# An antibody Fv against a DinI family protein

The binder covered a surface of a DinI family protein where a helical stretch near the C-terminus, carrying acidic, amide and tryptophan side chains, lay beside largely hydrophobic strand residues and an adjoining loop. All structures and outcomes here were computed rather than measured, so every statement about binding is a prediction from a modeled interface.

Target sequence: MRIEIMLVKNQKTSQSVVDAFREEVDKRVIALFPNAVVQVRQGSYNKIEMPGVEVDEDRRRLNDLLQNVWADDSWLH

Starting Fv: VH: QVQLVQSGAEVKKPGSSVKVSCKASGGSISNYIIHWVRQAPGQGLEWIGRINLSSGNTNYNQKFKGRATITADKSTSTAYMELSSLRSEDTAVYYCARFQTKTGHLLNYWGQGTLVTVSS VL: QIQLTQSPSSLSASVGDRVTITCSASSSVFGIYWYQQKPGKAPKAWIYYTDRLASGVPSRFSGSGSGTDYTLTISSLQPEDFATYYCQQLSLGGSTFGGGTKVEIK

The predicted pose of the binder on its target:
């Protein structure tokens, strides 16, 4: 199970923000799927890919988790 | 249930400031993020900024940076939004709102709104 | 800051019609929230996480989309669906709303 996230590179997504985001996502994903691998990088646009996530329920749970982390800045410190 | 109760309507002159309060009550409010959104008459919703009530961290719409100040008082569970150098186009209903989910449940809630009228 | 463009800005439709509202983001977002607002009232949460209905929202409503392009669909318009609908993105950089879509009954 692999989750690939691209975050748009701009003045508001500093490296420290990206690192905090990666840490929080990794923590929450591993709690649900202990064998998951999360990769986060910066690029030209925001993107989520979940190669090898075949069960629709798992894809939905992961997508909900990612949107929640993205929308909630309580973890950003 | 959690409620967001705002201060009353205000009439202001151009060039002055207004400070609107938003008290969160009912239930646990730790780690609440309070957003401020306004709506001019007949217009759409415009995001002003947000504050985390626990940490005091803020984020602003660039349009309002320098004029808007969002603060919180943790002891009273109250957020404040102050808008300075008021103009007639700042006439709007100002809402505080929560846009959070927890454990897969939506905790989205809006205050009743505060009408701010700016007229000379 | 991510801009959201809603289309159409207004529409008129008959009871029973299928209604589709679009929300287009200036850069990719991870999901969209939808709100219903009736005159004189605060907005209500309607759809969250792109396709999850808020509590009490009728099943004739649905949401879909990914990346920059999102939709809200009403499969069979009812008289109580007369309202303005707003899309919203929430991100680390803050939030933005679409310009709204006013749904009127013919």
């Amino acid at each position: 199970m692999r989750i690939e996230i691209m975050l748009v590179k701009n003045q508001k997504t500093s490296q420290s923000v990206v690192d905090a985001f990666r840490e929080e996502v990794d923590k929450r994903v591993i709690a649900l799927f202990p064998n998951a691998v999360v990769q986060v990088r910066q690029g030209s646009y925001n993107k989520i890919e979940m190669p090898g996530v075949e069960v629709d329920e798992d894809r939905r749970r992961l997508n909900d988790l990612l949107q929640n982390v993205w929308a909630d800045d309580s973890w950003l410190h | 249930q959690v409620q967001l109760v705002q201060s009353g309507a205000e009439v202001k002159k151009p060039g002055s400031s207004v400070k609107v309060s938003c008290k969160a009550s009912g239930g646990s409010i730790s780690n609440y993020i309070i957003h401020w959104v306004r709506q001019a008459p007949g217009q759409g919703l415009e995001w002003i900024g947000r504050i985390n009530l626990s940490s005091g961290n803020t984020n602003y719409n660039q349009k309002f940076k320098g004029r808007a100040t969002i603060t919180a008082d943790k002891s009273t569970s109250t957020a404040y939004m102050e808008l300075s150098s008021l103009r007639s186009e700042d006439t709007a209903v100002y809402y505080c709102a929560r846009f959070q989910t927890k454990t897969g449940h939506l905790l989205n809630y809006w205050g009743q709104g505060t009408l701010v009228t700016v007229s000379s | 800051q991510i801009q959201l463009t809603q289309s159409p800005s207004s529409l008129s439709a008959s009871v029973g019609d299928r209604v589709t509202i679009t929300c287009s983001a200036s850069s990719s977002v991870f999901g969209i929230y939808w709100y219903q607002q009736k005159p004189g009232k605060a907005p209500k949460a309607w759809i969250y996480y792109t396709d999850r209905l808020a509590s009490g929202v009728p099943s004739r409503f649905s949401g879909s989309g990914s990346g920059t392009d999102y939709t809200l669909t009403i499969s069979s318009l009812q008289p109580e669906d007369f309202a303005t609908y707003y899309c919203q993105q929430l991100s680390l950089g803050g939030s933005t709303f679409g310009g709204g879509t006013k749904v009127e009954i013919k």

Numbering is sequential along each chain. At the start, light-chain Phe30 lay against target Leu7, Asn46, Ile48 and Trp70, and CDR-L3 covered target Trp70, Ala71 and Trp75. CDR-L2 faced target Arg60, Asp64, Gln67 and Asn68, while the heavy chain reached target Asn68, Asp72 and Asp73. Each variant was made from, and compared with, the best design so far, called the incumbent.

## 1. Heavy-chain Asn52 to Gln, light-chain Tyr33 to Gly

Mutating heavy-chain Asn52 to Gln and light-chain Tyr33 to Gly was predicted to weaken binding. The asparagine had only grazed target Asp73 and Ser74, and the tyrosine had made no consistent contact. The variant could not be placed reliably on the target. Losing the ring may have unsettled neighboring loops, but neither mutation was tested alone.

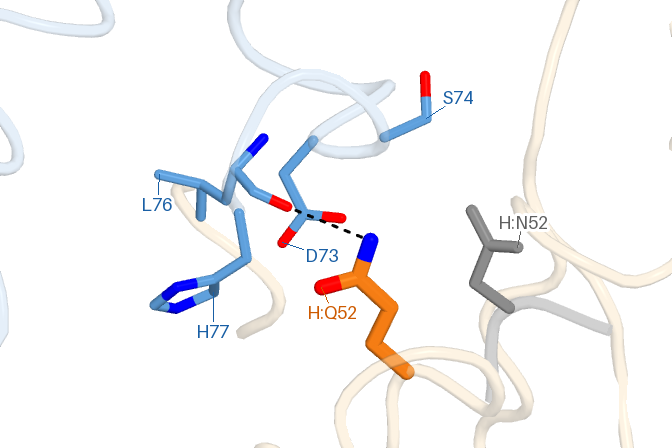
Heavy-chain Asn52 to Gln, with the old side chain gray, the new one orange, and target Asp73, Ser74, Leu76 and His77 blue. These views use one predicted model apiece and draw its polar contacts as dashes; some don't hold up in repeat predictions, and the text doesn't count them.

## 2. Heavy-chain Ser55 to Gly

Heavy-chain Ser55 to Gly was predicted to be harmless. Neither residue engaged the target steadily from this CDR-H2 position, which suggested that the hydroxyl was dispensable. The starting design remained the incumbent.

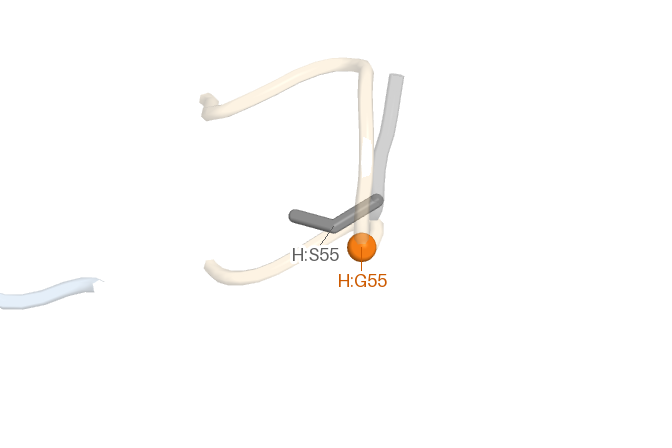
Heavy-chain Ser55 to Gly, with the old binder laid onto the new pose and no target residue near enough to draw.

## 3. Light-chain Asp51 to Ser and Leu90 to Ser

Predicted affinity fell when light-chain Asp51 and Leu90 both became Ser. The aspartate had formed a salt bridge with target Arg60, and the leucine had rested on target Ala71 while its backbone hydrogen-bonded to Trp70. No dependable pose emerged. Serine offered neither the charge nor the nonpolar bulk, and either loss could have mattered.

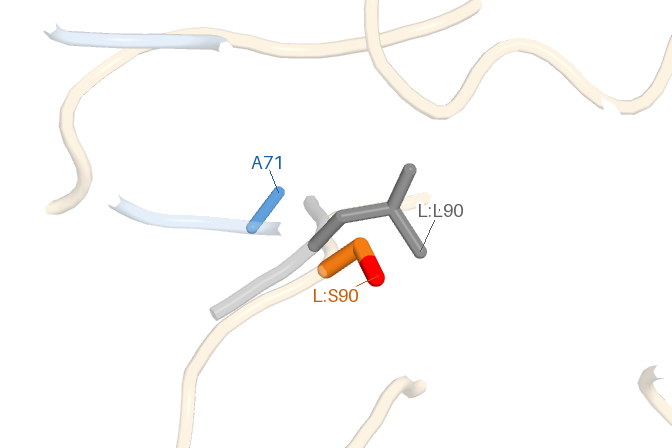
Light-chain Leu90 to Ser beside target Ala71.

## 4. Heavy-chain Gln100 to Tyr, light-chain Asp51 to Ile

Heavy-chain Gln100 to Tyr with light-chain Asp51 to Ile was predicted to destabilize the complex. The glutamine had scarcely reached target Asp72, whereas the aspartate had paired with target Arg60. Isoleucine could not form that salt bridge, a plausible cost, although the pose was uncertain and the bulky tyrosine may also have contributed.

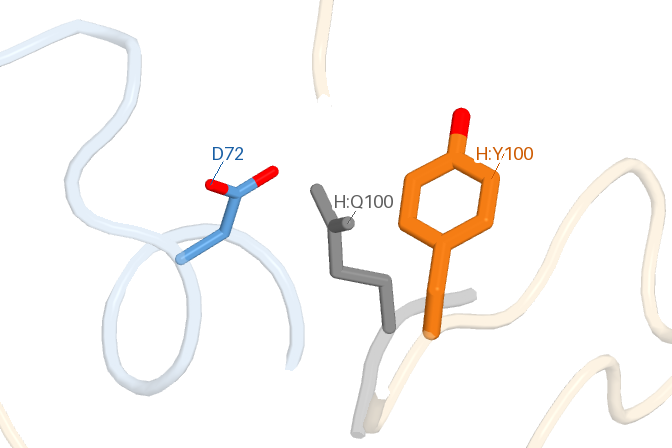
Heavy-chain Gln100 to Tyr near target Asp72, with the variant laid onto the earlier design's pose.

## 5. Heavy-chain Thr101 to Gln, light-chain Phe30 to Arg

With heavy-chain Thr101 to Gln and light-chain Phe30 to Arg, predicted affinity was lower. The threonine had hydrogen-bonded to target Asn68, and the phenylalanine had covered the hydrophobic patch around target Leu7, Ile48 and Trp70. A charged arginine probably suited that patch poorly, but with paired mutations and no trustworthy pose, this remained an inference.

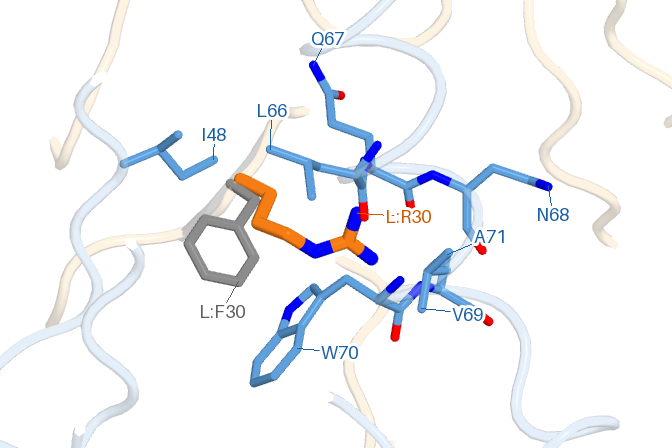
Light-chain Phe30 to Arg near target Ile48, Leu66, Gln67 and Trp70, with the variant laid onto the earlier design's pose.

## 6. Light-chain Gly93 to Asn

Light-chain Gly93 to Asn left predicted affinity about the same. The asparagine leaned against target Lys12, which the glycine had only brushed, and heavy-chain Asn31 gained contact with target Ser74. These peripheral contacts apparently added little, and the mutation was not kept.

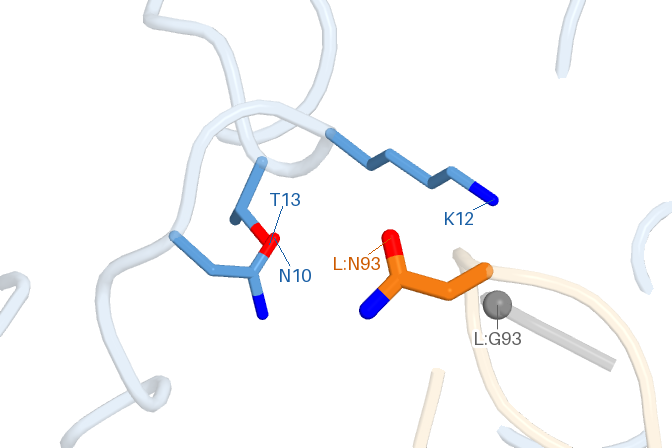
Light-chain Gly93 to Asn with target Asn10, Lys12 and Thr13.

## 7. Light-chain Tyr49 to Glu and Ser91 to Val

Light-chain Tyr49 to Glu together with Ser91 to Val was predicted to be harmful. The tyrosine had lain across target Asp64 and Gln67 and hydrogen-bonded to Asn68, while the serine had touched target Trp70. The new binding geometry was unresolved. Swapping a ring for a negative charge near target Asp64 seemed unfavorable, though valine could also have crowded the tryptophan.

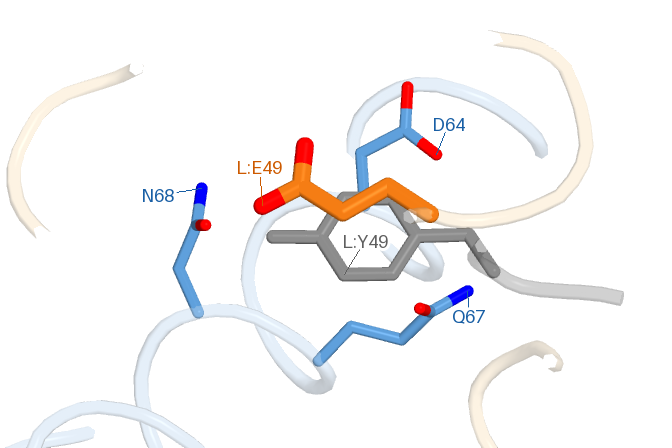
Light-chain Tyr49 to Glu with target Asp64, Gln67 and Asn68.

## 8. Heavy-chain Ile33 to His, light-chain Val29 to Leu

Heavy-chain Ile33 to His with light-chain Val29 to Leu was predicted to strengthen binding. Histidine kept the isoleucine's contact with target Asp72 and added a hydrogen bond to Asp73. Leucine, like valine, only skimmed target Asn46.

Elsewhere, hydrogen bonds involving backbone atoms formed from heavy-chain Arg50 to target Ala71, light-chain Leu92 to target Trp70, and light-chain Leu90 to target Gln67, although that last leucine lost its packing on target Ala71. A polar ring plausibly suited the acidic patch, but the credit could not be divided. Both mutations entered the incumbent.

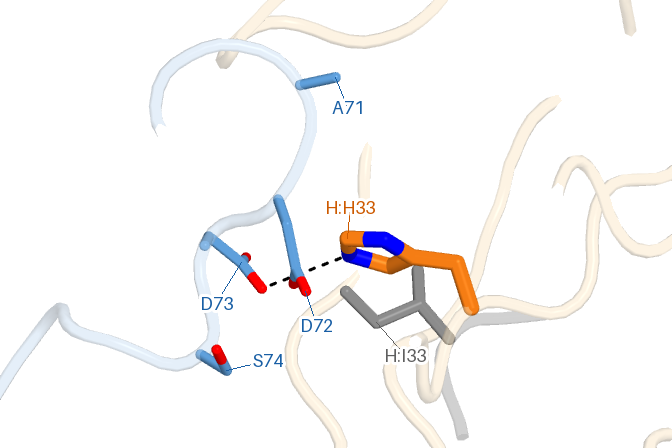
Heavy-chain Ile33 to His with target Ala71, Asp72, Asp73 and Ser74.

## 9. Heavy-chain Thr101 to Val, light-chain Asp51 to Asn

Changing heavy-chain Thr101 to Val and light-chain Asp51 to Asn lowered predicted affinity. Valine preserved the backbone hydrogen bond to target Asn68 but lacked the hydroxyl for the side-chain bond. The aspartate, by now only marginally touching target Arg60, gave way to a neutral residue with no lasting contact. Either loss may have outweighed a new hydrogen bond from heavy-chain Gln100 to target Asp72.

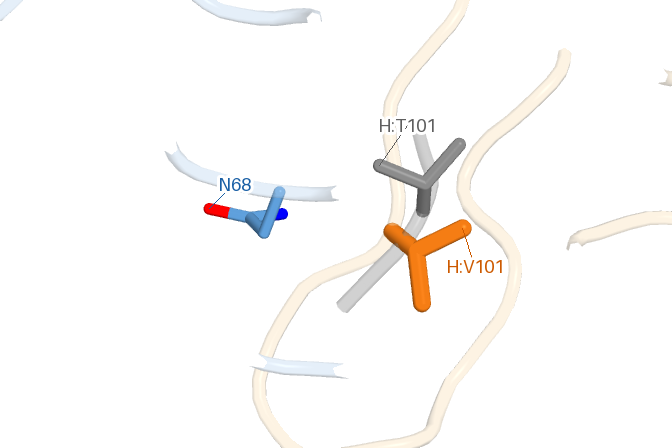
Heavy-chain Thr101 to Val beside target Asn68.

## 10. Light-chain Gly94 to Leu

With light-chain Gly94 to Leu, predicted affinity rose. Neither residue held a steady target contact, so the effect was probably indirect, perhaps through the shape or packing of CDR-L3. Heavy-chain His105 and light-chain Leu90 settled against target Ala71, while heavy-chain Arg50 lost its bond to that residue's backbone. Heavy-chain Asn59 replaced heavy-chain His33 and Asn52 in hydrogen-bonding to target Asp73. This variant became the incumbent.

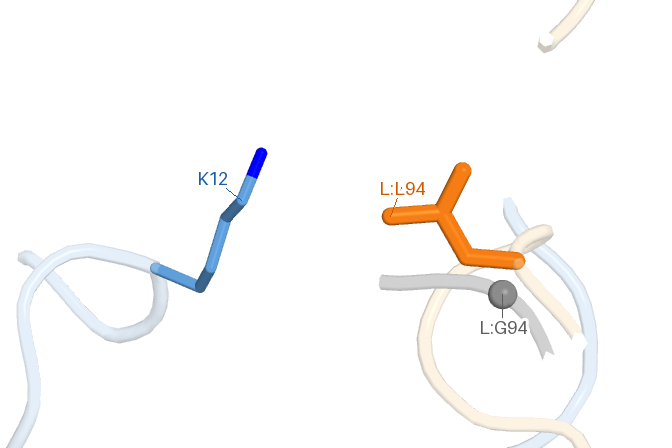
Light-chain Gly94 to Leu with target Lys12.

## 11. Light-chain Arg52 to Lys and Ser91 to Thr

Light-chain Arg52 to Lys plus Ser91 to Thr was predicted to weaken binding. Lysine kept the salt bridge to target Asp64 and avoided the arginine's close like-charge approach to target Arg60. Threonine still touched target Trp70 but lost the serine's hydrogen bond to it, and light-chain Phe30 slipped off target Ile5. Even conservative mutations thus appeared to disturb the fit, though their separate effects were unknown.

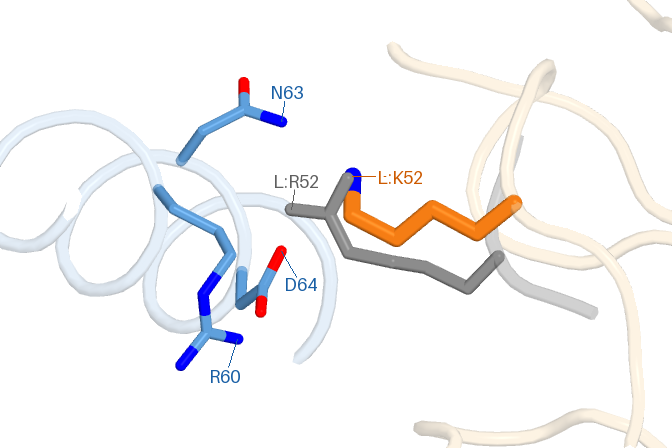
Light-chain Arg52 to Lys with target Arg60, Asn63 and Asp64.

## 12. Heavy-chain Phe99 to Gly, light-chain Thr50 to Asn

Heavy-chain Phe99 to Gly with light-chain Thr50 to Asn was predicted to stabilize the complex. Before and after, the first position had no persistent contact and the second merely grazed target Gln67. However, the backbones of heavy-chain Thr101 and Lys102 gained hydrogen bonds to target Asn68, and heavy-chain His105 traded packing on target Ala71 for a hydrogen bond to Asp72. Light-chain Phe30 lost contact with target Ile48.

Glycine may have let CDR-H3 settle more favorably against the target, though its role was not isolated. Both mutations were carried forward.

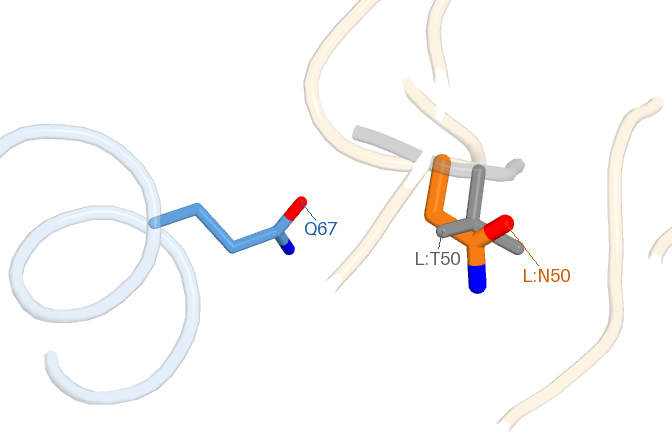
Light-chain Thr50 to Asn beside target Gln67.

## 13. Light-chain Ser28 to Gly and Phe30 to Tyr

After light-chain Ser28 to Gly and Phe30 to Tyr, predicted affinity fell sharply. Glycine gave up the serine's hydrogen bonds to target Asn46 and most of its packing there and on Tyr45. Tyrosine kept much of the phenylalanine's footprint but lost target Leu7, reached Phe21, and hydrogen-bonded to the Met6 backbone and, through its own backbone, to Gln67. Heavy-chain Asn59 also lost its bond to target Asp73. This variant alone could not show which mutation was responsible.

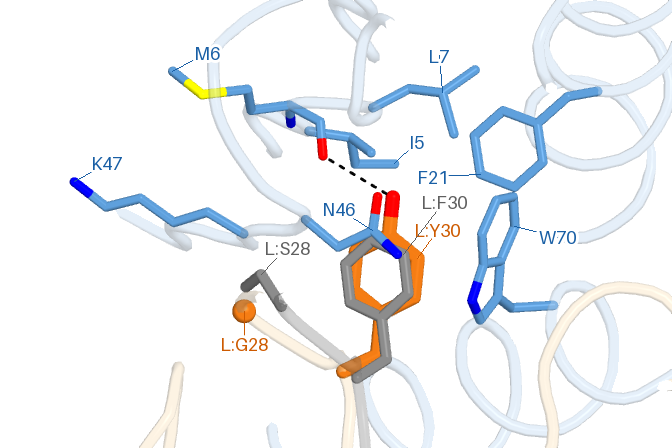
Light-chain Phe30 to Tyr and Ser28 to Gly with target Ile5, Met6, Leu7, Phe21, Asn46, Lys47 and Trp70.

## 14. Light-chain Ser28 to Gly

Alone, light-chain Ser28 to Gly was predicted to be harmless, and the incumbent stayed. The hydrogen bonds to target Asn46 again disappeared, so they seemed to contribute little overall. This pointed to light-chain Phe30 to Tyr as the main cause of the large predicted loss in variant 13. Burying a hydroxyl among hydrophobic residues may have cost more than its hydrogen bond returned.

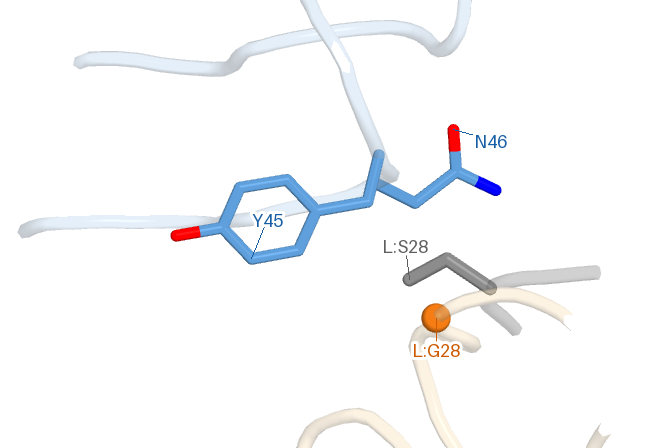
Light-chain Ser28 to Gly with target Tyr45 and Asn46.

## 15. Light-chain Leu29 to Arg

Light-chain Leu29 to Arg was predicted to be harmful. Both residues made only glancing contact with target Asn46, but arginine also approached target Trp70, and light-chain Ser91 lost its hydrogen bond to that tryptophan. The long, charged side chain may have disturbed how CDR-L1 and CDR-L3 fitted around it.

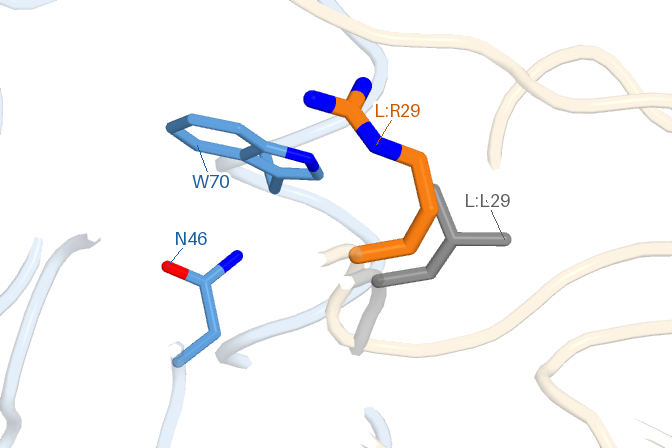
Light-chain Leu29 to Arg with target Asn46 and Trp70.

## 16. Light-chain Ser28 to Tyr

For light-chain Ser28 to Tyr, predicted affinity was lower. Tyrosine still lay against target Tyr45 and Asn46 but lost the side-chain hydrogen bond to the Asn46 backbone. Because glycine had shed that bond without predicted cost, bulk was the likelier problem. Consistent with a shifted fit, light-chain Phe30 left target Lys47 and Leu66 for Ile48, and light-chain Tyr49 lost its backbone bond to target Gln67.

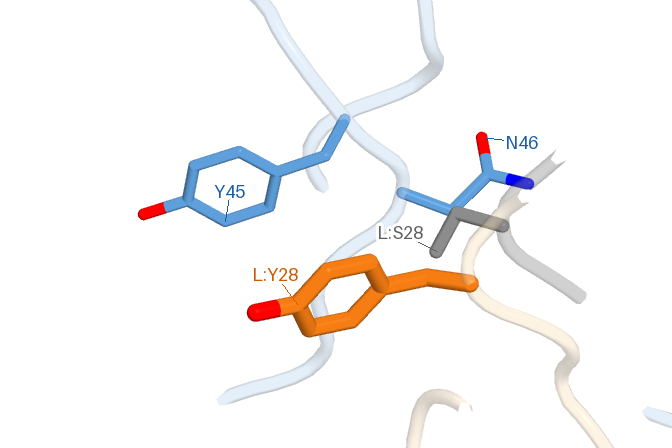
Light-chain Ser28 to Tyr with target Tyr45 and Asn46.

## 17. Light-chain Ser28 to Arg and Tyr49 to Leu

Light-chain Ser28 to Arg with Tyr49 to Leu was predicted to destabilize the complex. Arginine reproduced the serine's contacts. Leucine stayed against target Asp64 and Gln67 but lost the tyrosine's hydrogen bonds and its contact with Asn68. Heavy-chain Thr101 and Lys102 also released target Asn68, although heavy-chain Gly104 gained a bond to it and heavy-chain Arg50 paired with target Asp72. The contacts implicated the missing tyrosine, without excluding a cost from arginine's bulk.

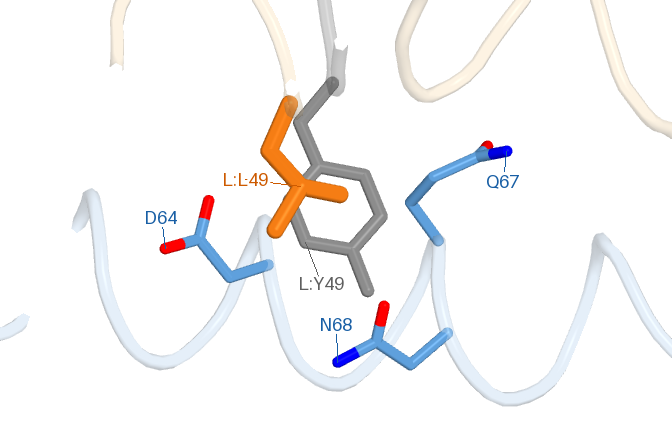
Light-chain Tyr49 to Leu with target Asp64, Gln67 and Asn68.

## What this target wants from a binder

The best design was variant 12, with far higher predicted affinity than the start. It carried heavy-chain Ile33 to His and Phe99 to Gly, and light-chain Val29 to Leu, Thr50 to Asn and Gly94 to Leu.

Final Fv: VH: QVQLVQSGAEVKKPGSSVKVSCKASGGSISNYHIHWVRQAPGQGLEWIGRINLSSGNTNYNQKFKGRATITADKSTSTAYMELSSLRSEDTAVYYCARGQTKTGHLLNYWGQGTLVTVSS VL: QIQLTQSPSSLSASVGDRVTITCSASSSLFGIYWYQQKPGKAPKAWIYYNDRLASGVPSRFSGSGSGTDYTLTISSLQPEDFATYYCQQLSLGLSTFGGGTKVEIK

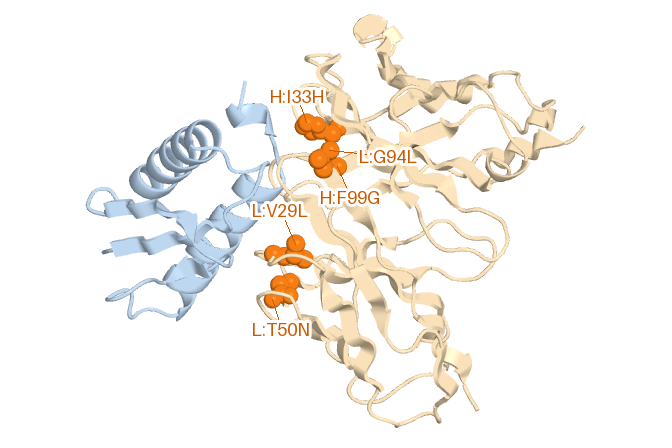
The final complex, with the target pale blue, the binder pale orange and side chains that differ from the start as orange spheres.

The predictions favored a nonpolar aromatic ring at light-chain position 30, against target Ile5, Leu7, Leu66 and Trp70. Beside it in the confidently modeled final interface, light-chain Leu90 and Leu92 covered target Ala71, Trp70 and Trp75, and the small light-chain Ser91 hydrogen-bonded to target Trp70.

Along the helix, they favored light-chain Tyr49 for both packing and hydrogen bonding, with light-chain Asp51 and Arg52 complementing the charges of target Arg60 and Asp64, although these positions were only mutated in pairs. The heavy chain supplied polar partners: the backbones of its Thr101 and Lys102 for target Asn68, its His105 for target Asp72, and its Arg50 and Asn59 for target Asp73. Positions without steady contact also mattered, as light-chain Leu94 showed.

The predictions argued against a hydroxyl, and probably a charge, at light-chain position 30, against arginine at 29 and against a bulky ring at 28. More tentatively, they disfavored giving up the light-chain tyrosine at 49 or acid at 51.